# Shaping an antibody Fv against an ArsR-type domain

A phenylalanine sits on one of the target's helices, close to several acidic side chains and a loop bearing histidine and isoleucine. The target is an HTH ArsR-type domain-containing protein from Thermococcaceae, possibly just one domain of it. All structures and binding effects here come from computation, and none has been measured.

Target sequence: MEELKEIMKSHILGNPVRLGIMIFLLPRRKAPFSQIQKVLDLTPGNLDSHIRVLERNGLVKTYKVIADRPRTVVEITDFGMEEAKRFLSSLKAVIDGLDL

Starting Fv, numbered sequentially along each chain: VH: DVQLQESGPSLVKPSQTLSLTCSVTGDSIDRHYWSWIRKFPGNRLEYMGYVNSSGSTYYNPSLKSRISITRDTSKNQYYLDLNSVTTEDTATYYCANLSGDYWGQGTLVTVSA VL: DIVLTQSPATLSVTPGNSVSLSCRASQSVGDNLHWYQQKSHESPRLLIKFAKFRESGIPSRFSGSGSGTDFTLSINSVETEDFGMYFCQQYESQNTTFGGGTKLEIK

A model of the two together, with the target as the first chain:
Amino acid sequence: MEELKEIMKSHILGNPVRLGIMIFLLPRRKAPFSQIQKVLDLTPGNLDSHIRVLERNGLVKTYKVIADRPRTVVEITDFGMEEAKRFLSSLKAVIDGLDL
Amino acid sequence: DVQLQESGPSLVKPSQTLSLTCSVTGDSIDRHYWSWIRKFPGNRLEYMGYVNSSGSTYYNPSLKSRISITRDTSKNQYYLDLNSVTTEDTATYYCANLSGDYWGQGTLVTVSA
Amino acid sequence: DIVLTQSPATLSVTPGNSVSLSCRASQSVGDNLHWYQQKSHESPRLLIKFAKFRESGIPSRFSGSGSGTDFTLSINSVETEDFGMYFCQQYESQNTTFGGGTKLEIK
Repeated sequence: MEELKEIMKSHILGNPVRLGIMIFLLPRRKAPFSQIQKVLDLTPGNLDSHIRVLERNGLVKTYKVIADRPRTVVEITDFGMEEAKRFLSSLKAVIDGLDL
Repeated sequence: DVQLQESGPSLVKPSQTLSLTCSVTGDSIDRHYWSWIRKFPGNRLEYMGYVNSSGSTYYNPSLKSRISITRDTSKNQYYLDLNSVTTEDTATYYCANLSGDYWGQGTLVTVSA
Repeated sequence: DIVLTQSPATLSVTPGNSVSLSCRASQSVGDNLHWYQQKSHESPRLLIKFAKFRESGIPSRFSGSGSGTDFTLSINSVETEDFGMYFCQQYESQNTTFGGGTKLEIK
């Protein structure tokens, strides 16, 4: 029951959009903002709002890279990977207990 | 605009528990990870620990047996309890968000007989 | 624990000159290194995050560089308001630590 309480109270990583962003970034480490937007089917404003929440809490960082023009990259931080794995481990424990 | 304010006693006797409150205004405490930091005489900073948005904690190993960080979302407050204090715990105590964008003003706590 | 060693402990400078402050980590922290300023009777103020990204509202005379174990905070043309303590912080892992600080004072 402690894992379920943790999941229910997790306002940052328990949000479906932000969890999706973190899951997308975990194996990739980083991605262009536009790629995340397309893959997760989000408006630019919606994605930007969620990225700012994640960045304010040290879970991701953003920066520009120069290609043919400046592009914004979103990268999961080492802290963000640890926190996402911690949350996902709690979720996995709950799921394993459900005999699905 | 997020604002933080520490409150609690300025004097604590050795062997007692130091208890501080951080009151947060301008946003819900559920939207941030929160930490306690202290500054000793001589300007050395020590990170004490944090609580994440789900209530899970991490504590500095040097404090782990003595420290507790908790929160009350209905009051928009989070707390520090430090057990069994000694004069070496005399410091200015700060609440801050984990990323360091917002800090309280700090509160000096003196541990003395 | 990751130990952050800042040098020098005290740095005296005449306003208008430029300085560099060093932070060395006992093991690699990647770019997970942040710089704070703390003036007398004030709370710490975040200057630089992730080694090189200036926080909003921080003057452009502040810049950060380095990665891994060796990091530098540079202040070009020091102003009188810049005197005070400077701390580095790492939080690559959950166990976040601070350096011992560098005092920047008027020469």

At the outset, the heavy chain covers that phenylalanine, Phe79, and reaches the target's Ser10–Ile12 loop, Arg56–Leu59 and Glu83. The light chain meets the target's Lys61, Tyr63, Thr77, Asp78 and Glu82.

## Heavy-chain His32→Tyr

His32, in CDR-H1, rests against the target's Arg56. A quick computational pass suggests that tyrosine helps binding. It keeps that contact, while neighbouring heavy-chain Tyr33 gains one with the target's Asn57. The larger ring may give the arginine a better surface to lie on. We carry Tyr32 forward.

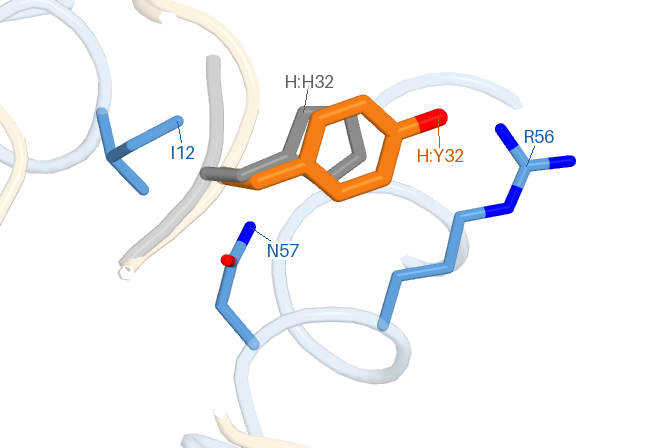
Heavy-chain His32→Tyr, with the old side chain gray, the new one orange and target Ile12, Arg56 and Asn57 blue. Here and below, any dashes link polar atoms that lie close in one sampled model; the text goes by what most predictions agree on, which may be fewer bonds.

## Heavy-chain Tyr50→His/Ser53→Asn

In CDR-H2, Tyr50 touches target Phe79 and hydrogen-bonds to Glu83 and Arg86. Ser53 lies against target Ile12 and bonds to its backbone. Our model suggests that the pair severely hinders recognition, and it finds no reliable placement for the Fv. Histidine may fall short of tyrosine's partners, or asparagine may crowd the loop, but we cannot separate them.

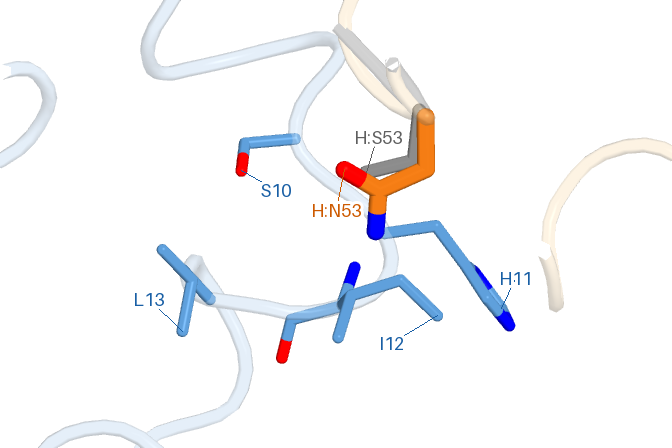
Heavy-chain Ser53→Asn, overlaid on the earlier pose beside target Ser10, His11, Ile12 and Leu13.

## Heavy-chain Tyr33→Trp

Tyr33 nestles among target Ile12, Asn57, Phe79 and Glu83. Swap in tryptophan and the Fv ends up a weaker predicted binder. The indole keeps most of those contacts and reaches Leu59, and CDR-H3 gains bonds to target Arg56. However, heavy-chain Tyr50 and Asn52 lose their hydrogen bonds to Glu83, so the extra bulk probably disturbs that polar network.

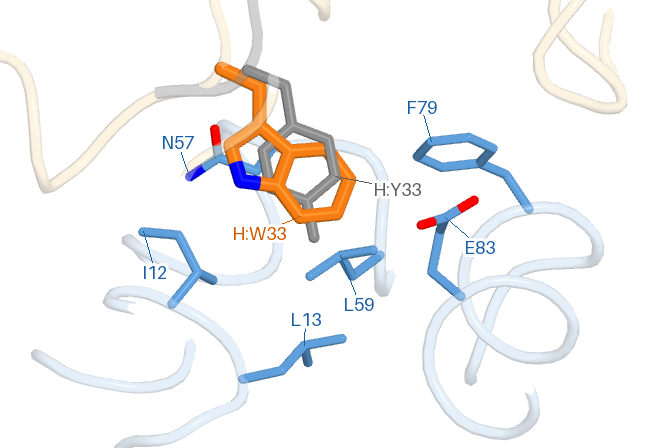
Heavy-chain Tyr33→Trp among target Ile12, Asn57, Leu59, Phe79 and Glu83.

## Heavy-chain Tyr32→Arg/Ser53→Gly/Asn97→Met/Ser99→Thr

Tyr32 leans on target Arg56, which Asn97 only grazes. Ser53 bonds to the target backbone at Ile12, and Ser99 at Arg56 and Gly58. Per the model, binding falls far below the best design so far, with no trustworthy pose. Setting arginine against arginine and removing the Ser53 hydroxyl are plausible costs, though neither is isolated.

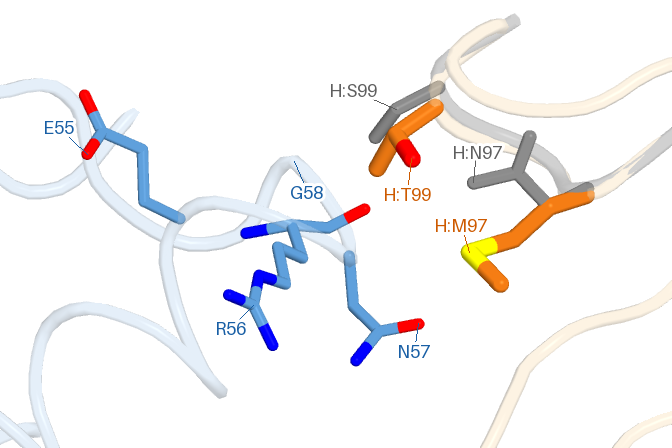
Heavy-chain Ser99→Thr/Asn97→Met, overlaid on the earlier pose near target Glu55, Arg56, Asn57 and Gly58.

## Heavy-chain Ser53→His

Here the serine that bonds to target Ile12 changes alone. The substitution reduces predicted affinity. Histidine spreads across Ser10, His11 and Ile12 and bonds to the Leu13 backbone, but the Ile12 bond goes, as does the one from heavy-chain Asn52 to target Glu83. A small hydroxyl seems to fit this loop better than a ring.

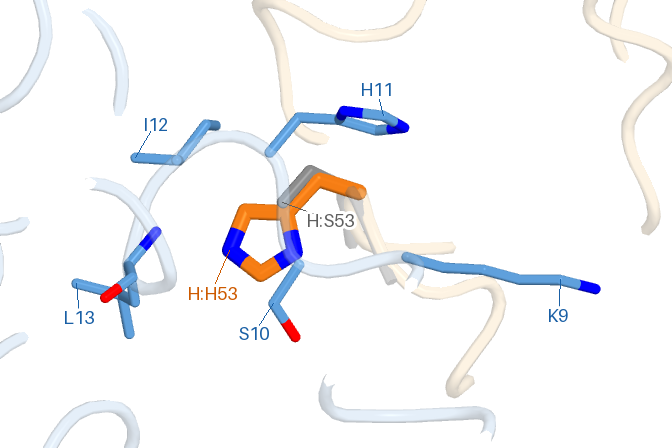
Heavy-chain Ser53→His against the target stretch from Lys9 to Leu13.

## Heavy-chain Asp30→Ile/Ser54→Gly

Asp30 touches target His11, and Ser54 sits against Glu6, Lys9 and Ser10. When both substitutions are introduced, modelled binding improves. Ile30 offers His11 a nonpolar surface, Gly54 largely withdraws from the target, and heavy-chain Ser53 gains a hydrogen bond to target Ser10. Glycine may let CDR-H2 settle, although the credit belongs to the pair. Both stay.

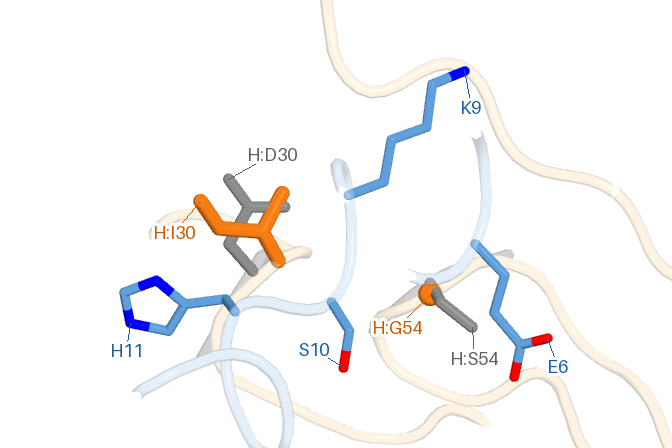
Heavy-chain Ser54→Gly/Asp30→Ile near target Glu6, Lys9, Ser10 and His11.

## Heavy-chain Arg31→Asn

Arg31 bonds to target Asn57 through its own backbone. On a quick computational pass, asparagine seems binding-neutral. It preserves that bond and adds one to His11, while backbone bonds from heavy-chain Thr57 to target Arg86 and light-chain Gln94 to target Glu82 disappear. Gains and losses may cancel, and Arg31 remains.

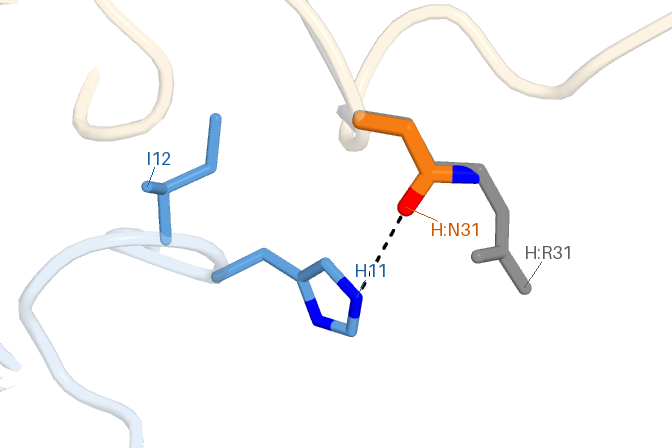
Heavy-chain Arg31→Asn beside target His11 and Ile12.

## Heavy-chain Ser56→Gly/Leu98→Trp and light-chain Tyr91→Thr/Glu92→Lys

Heavy-chain Ser56 bonds to target Glu6. Heavy-chain Leu98 and light-chain Tyr91 both touch Phe79, while light-chain Glu92 sits near the like-charged Asp78. Our model suggests that this set enhances recognition.

Trp98 now spans target Gly58 and Phe79, and Lys92 makes a salt bridge with Asp78. Gly56 and Thr91 keep only faint contacts. Heavy-chain Asn52 picks up the bond to Glu6, while Tyr50 loses its bond to Arg86. The broader ring and the charge reversal are attractive explanations, but the substitutions arrive together, and we keep all four.

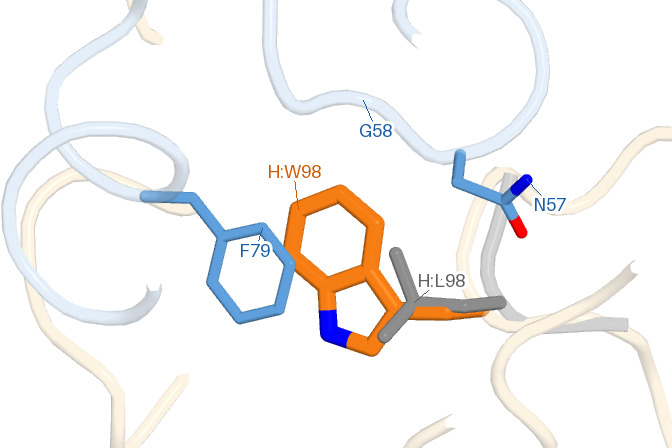
Heavy-chain Leu98→Trp beside target Asn57, Gly58 and Phe79.

## Heavy-chain Gly56→Asn

Gly56 just brushes target Glu6 and Arg86. Swap in asparagine and the Fv is expected to bind much like the best design so far. Asn56 touches both and bonds to Glu6, and heavy-chain Tyr50 regains Arg86, but heavy-chain Asn52 releases Glu6. This looks like an exchange of partners, so glycine stays.

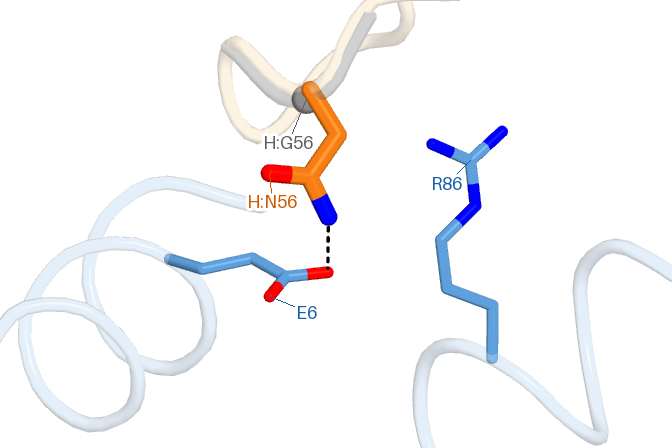
Heavy-chain Gly56→Asn near target Glu6 and Arg86.

## Heavy-chain Tyr33→Arg/Tyr50→His/Asn52→Phe/Ser53→Gly

Tyr33, Tyr50 and Asn52 all hydrogen-bond to target Glu83, the tyrosines also touch Phe79, and Ser53 grips the Ser10–Ile12 loop. Per the model, binding moves sharply downward. The pose shifts, with Arg33 contacting Asn57 and Phe79 but making no salt bridge to Glu83. His50 and Gly53 have no lasting contact, and Phe52 hardly any. Dismantling the Glu83 network and the loop grip together is the likely cost.

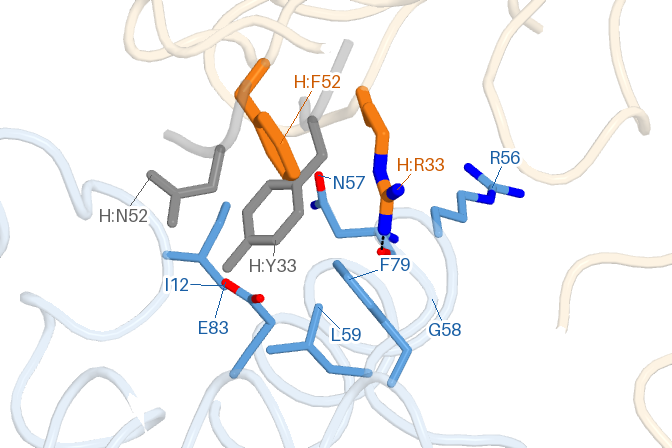
Heavy-chain Tyr33→Arg/Asn52→Phe with target Ile12, Asn57, Leu59, Phe79 and Glu83.

## Heavy-chain Trp98→Gln

Trp98, in CDR-H3, covers target Gly58 and Phe79. Glutamine here lowers predicted affinity. It still reaches Phe79 but leaves Gly58, and light-chain Lys92 sits less snugly against target Asp78. This single change supports a role for the indole, probably because a flat ring can lie close over a glycine.

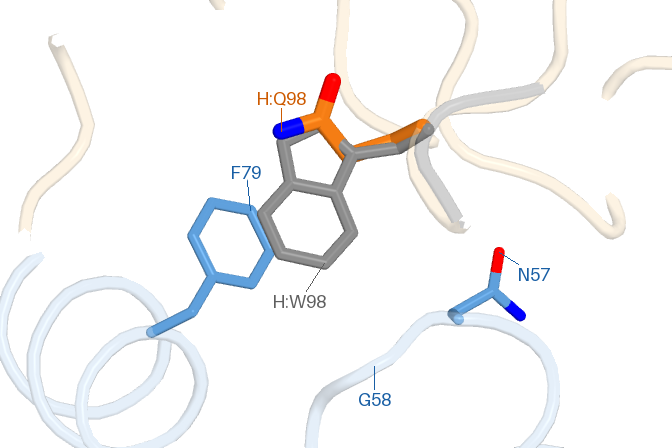
Heavy-chain Trp98→Gln beside target Asn57, Gly58 and Phe79.

## Heavy-chain Asn52→Arg/Gly54→Phe/Thr57→Tyr and light-chain Ser93→Arg

Asn52 bonds to target Glu6 and Glu83, and the Thr57 backbone to Arg86. Gly54 skims the target from Lys5 to Ser10, and light-chain Ser93 grazes Glu82. With these substitutions introduced, computed binding declines.

Arg52 forms a salt bridge with Glu83 but also comes up against the positive Arg86. Phe54 meets Glu6, Lys9 and Ser10, while Tyr57 and Arg93 find no stable partner. Heavy-chain Ser53 loses its bond to the Ile12 backbone. Repulsion and crowding may together outweigh the new ion pair.

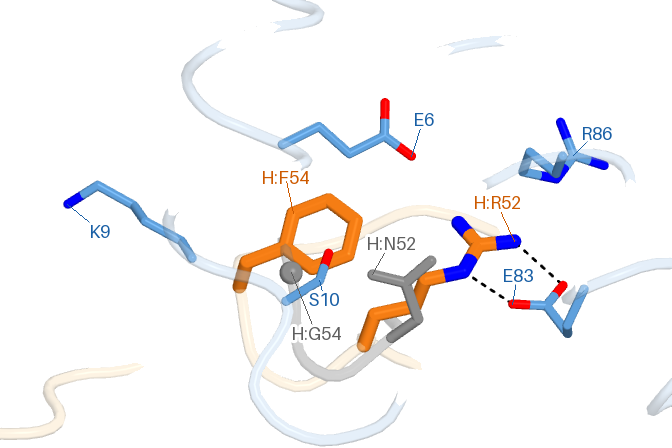
Heavy-chain Gly54→Phe/Asn52→Arg near target Glu6, Lys9, Ser10, Glu83 and Arg86.

## Heavy-chain Tyr50→Ile and light-chain Phe53→Tyr

Tyr50 touches target Phe79 and bonds to Glu83, while light-chain Phe53 rests on Tyr63. A quick computational pass suggests that the pair hurts binding. The new light-chain tyrosine keeps its contact, but Ile50 retains only Phe79. Heavy-chain Thr57 also loses target Arg86, and Trp98 loses Gly58. I suspect the missing Tyr50 hydroxyl, though this variant does not isolate it.

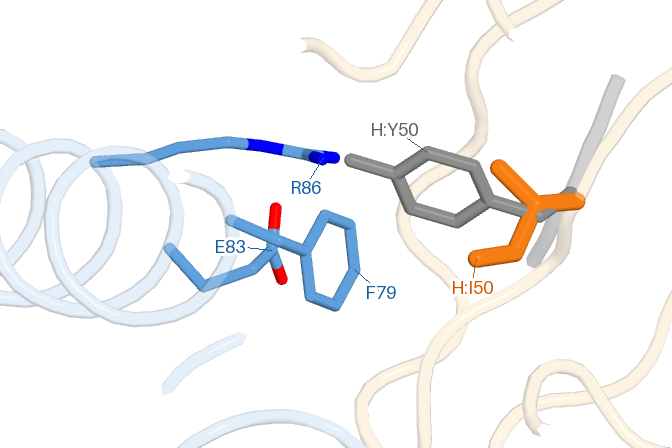
Heavy-chain Tyr50→Ile beside target Phe79, Glu83 and Arg86.

## Heavy-chain Tyr33→Ser/Asn52→Asp and light-chain Phe50→Glu/Phe53→Val

Tyr33 fills the space between target Ile12, Leu59 and Phe79, and Asn52 bonds to Glu6 and Glu83. Light-chain Phe50 lies on target Lys61 and Thr77, and Phe53 on Tyr63. Our model suggests that the set badly impairs recognition, leaving no dependable pose. Stripping aromatic rings from both chains could explain this, as could placing aspartate between glutamates.

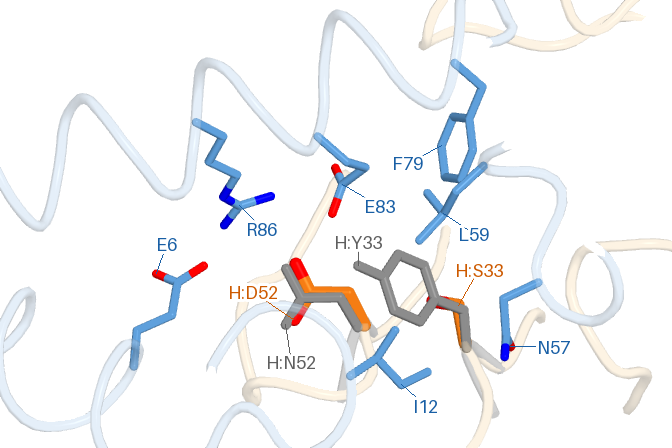
Heavy-chain Tyr33→Ser/Asn52→Asp, overlaid on the earlier pose near target Glu6, Ile12, Leu59, Phe79 and Glu83.

## Heavy-chain Ile30→Thr/Arg31→Asn

Ile30 touches target His11, while Arg31 bonds through its backbone to Asn57 and lies near the like-charged Arg56. Swap in this pair and predicted binding is about the same as for the best design so far. Thr30 still meets His11, and Asn31 bonds to it while keeping Asn57. Why removing the like charge brings no gain is unclear from the contacts. Neither is retained.

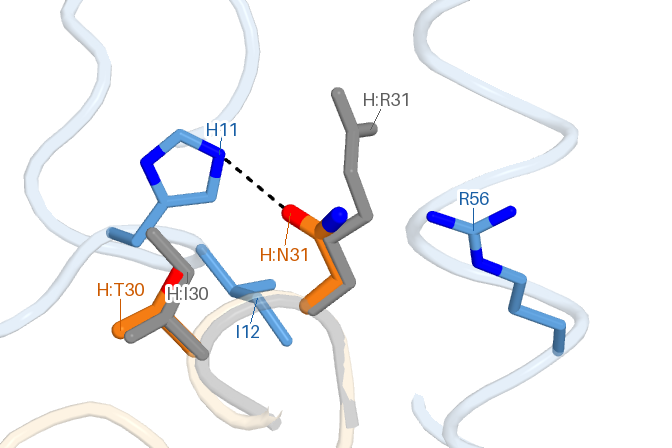
Heavy-chain Arg31→Asn/Ile30→Thr near target His11, Ile12 and Arg56.

## Heavy-chain Tyr33→Asn/Trp98→Ile

Both rings touch target Phe79, with Tyr33 also reaching Ile12, Asn57, Leu59 and Glu83, and Trp98 reaching Gly58. Per the model, binding drops steeply. Asn33 keeps only the backbone bond to Asn57, and Ile98 only the Phe79 contact. The smaller side chains probably leave the centre of the interface underfilled.

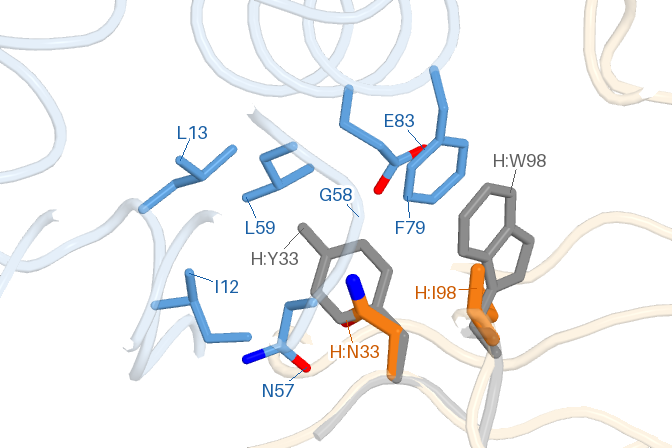
Heavy-chain Tyr33→Asn/Trp98→Ile with target Ile12, Asn57, Gly58, Leu59, Phe79 and Glu83.

## The resulting design

The best design overall carries heavy-chain Asp30→Ile/His32→Tyr/Ser54→Gly/Ser56→Gly/Leu98→Trp and light-chain Tyr91→Thr/Glu92→Lys. It is predicted to bind far better than the starting Fv, with a confidently modelled interface.

Final sequence: VH: DVQLQESGPSLVKPSQTLSLTCSVTGDSIIRYYWSWIRKFPGNRLEYMGYVNSGGGTYYNPSLKSRISITRDTSKNQYYLDLNSVTTEDTATYYCANWSGDYWGQGTLVTVSA VL: DIVLTQSPATLSVTPGNSVSLSCRASQSVGDNLHWYQQKSHESPRLLIKFAKFRESGIPSRFSGSGSGTDFTLSINSVETEDFGMYFCQQTKSQNTTFGGGTKLEIK

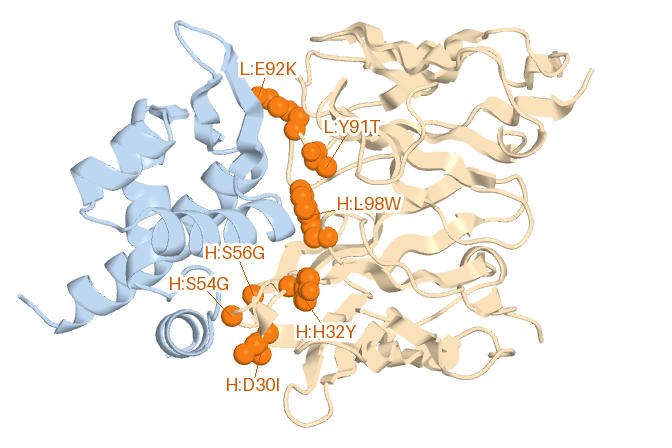
The final complex, with the target pale blue, the Fv pale orange and side chains that differ from the start as orange spheres.

## What this target wants

The predictions favor aromatic cover around target Phe79, supplied by heavy-chain Tyr33, Tyr50 and Trp98. Fit matters, since tyrosine does better than tryptophan at position 33, whereas tryptophan does better than glutamine at 98. Target Glu83 appears best served by neutral hydrogen-bond donors: those same tyrosines and heavy-chain Asn52.

Around this centre, the model prefers a small hydroxyl at heavy-chain 53 for the target's Ser10–Ile12 loop, and tyrosine at heavy-chain 32 against target Arg56. Glycine at heavy-chain 54 and lysine at light-chain 92, opposite target Asp78, also look suitable, though each arrives with other changes. Heavy-chain Ser99 and the light-chain rings at 50 and 53 keep useful-looking contacts but are never tested alone. Heavy-chain 30, 31 and 56 tolerate the small polar alternatives tried in the later designs.

The predictions argue against shrinking the central aromatics, adding bulk at heavy-chain 33 or 53, and gaining new contacts at the expense of the hydrogen bonds to target Glu83 and the Ile12 backbone.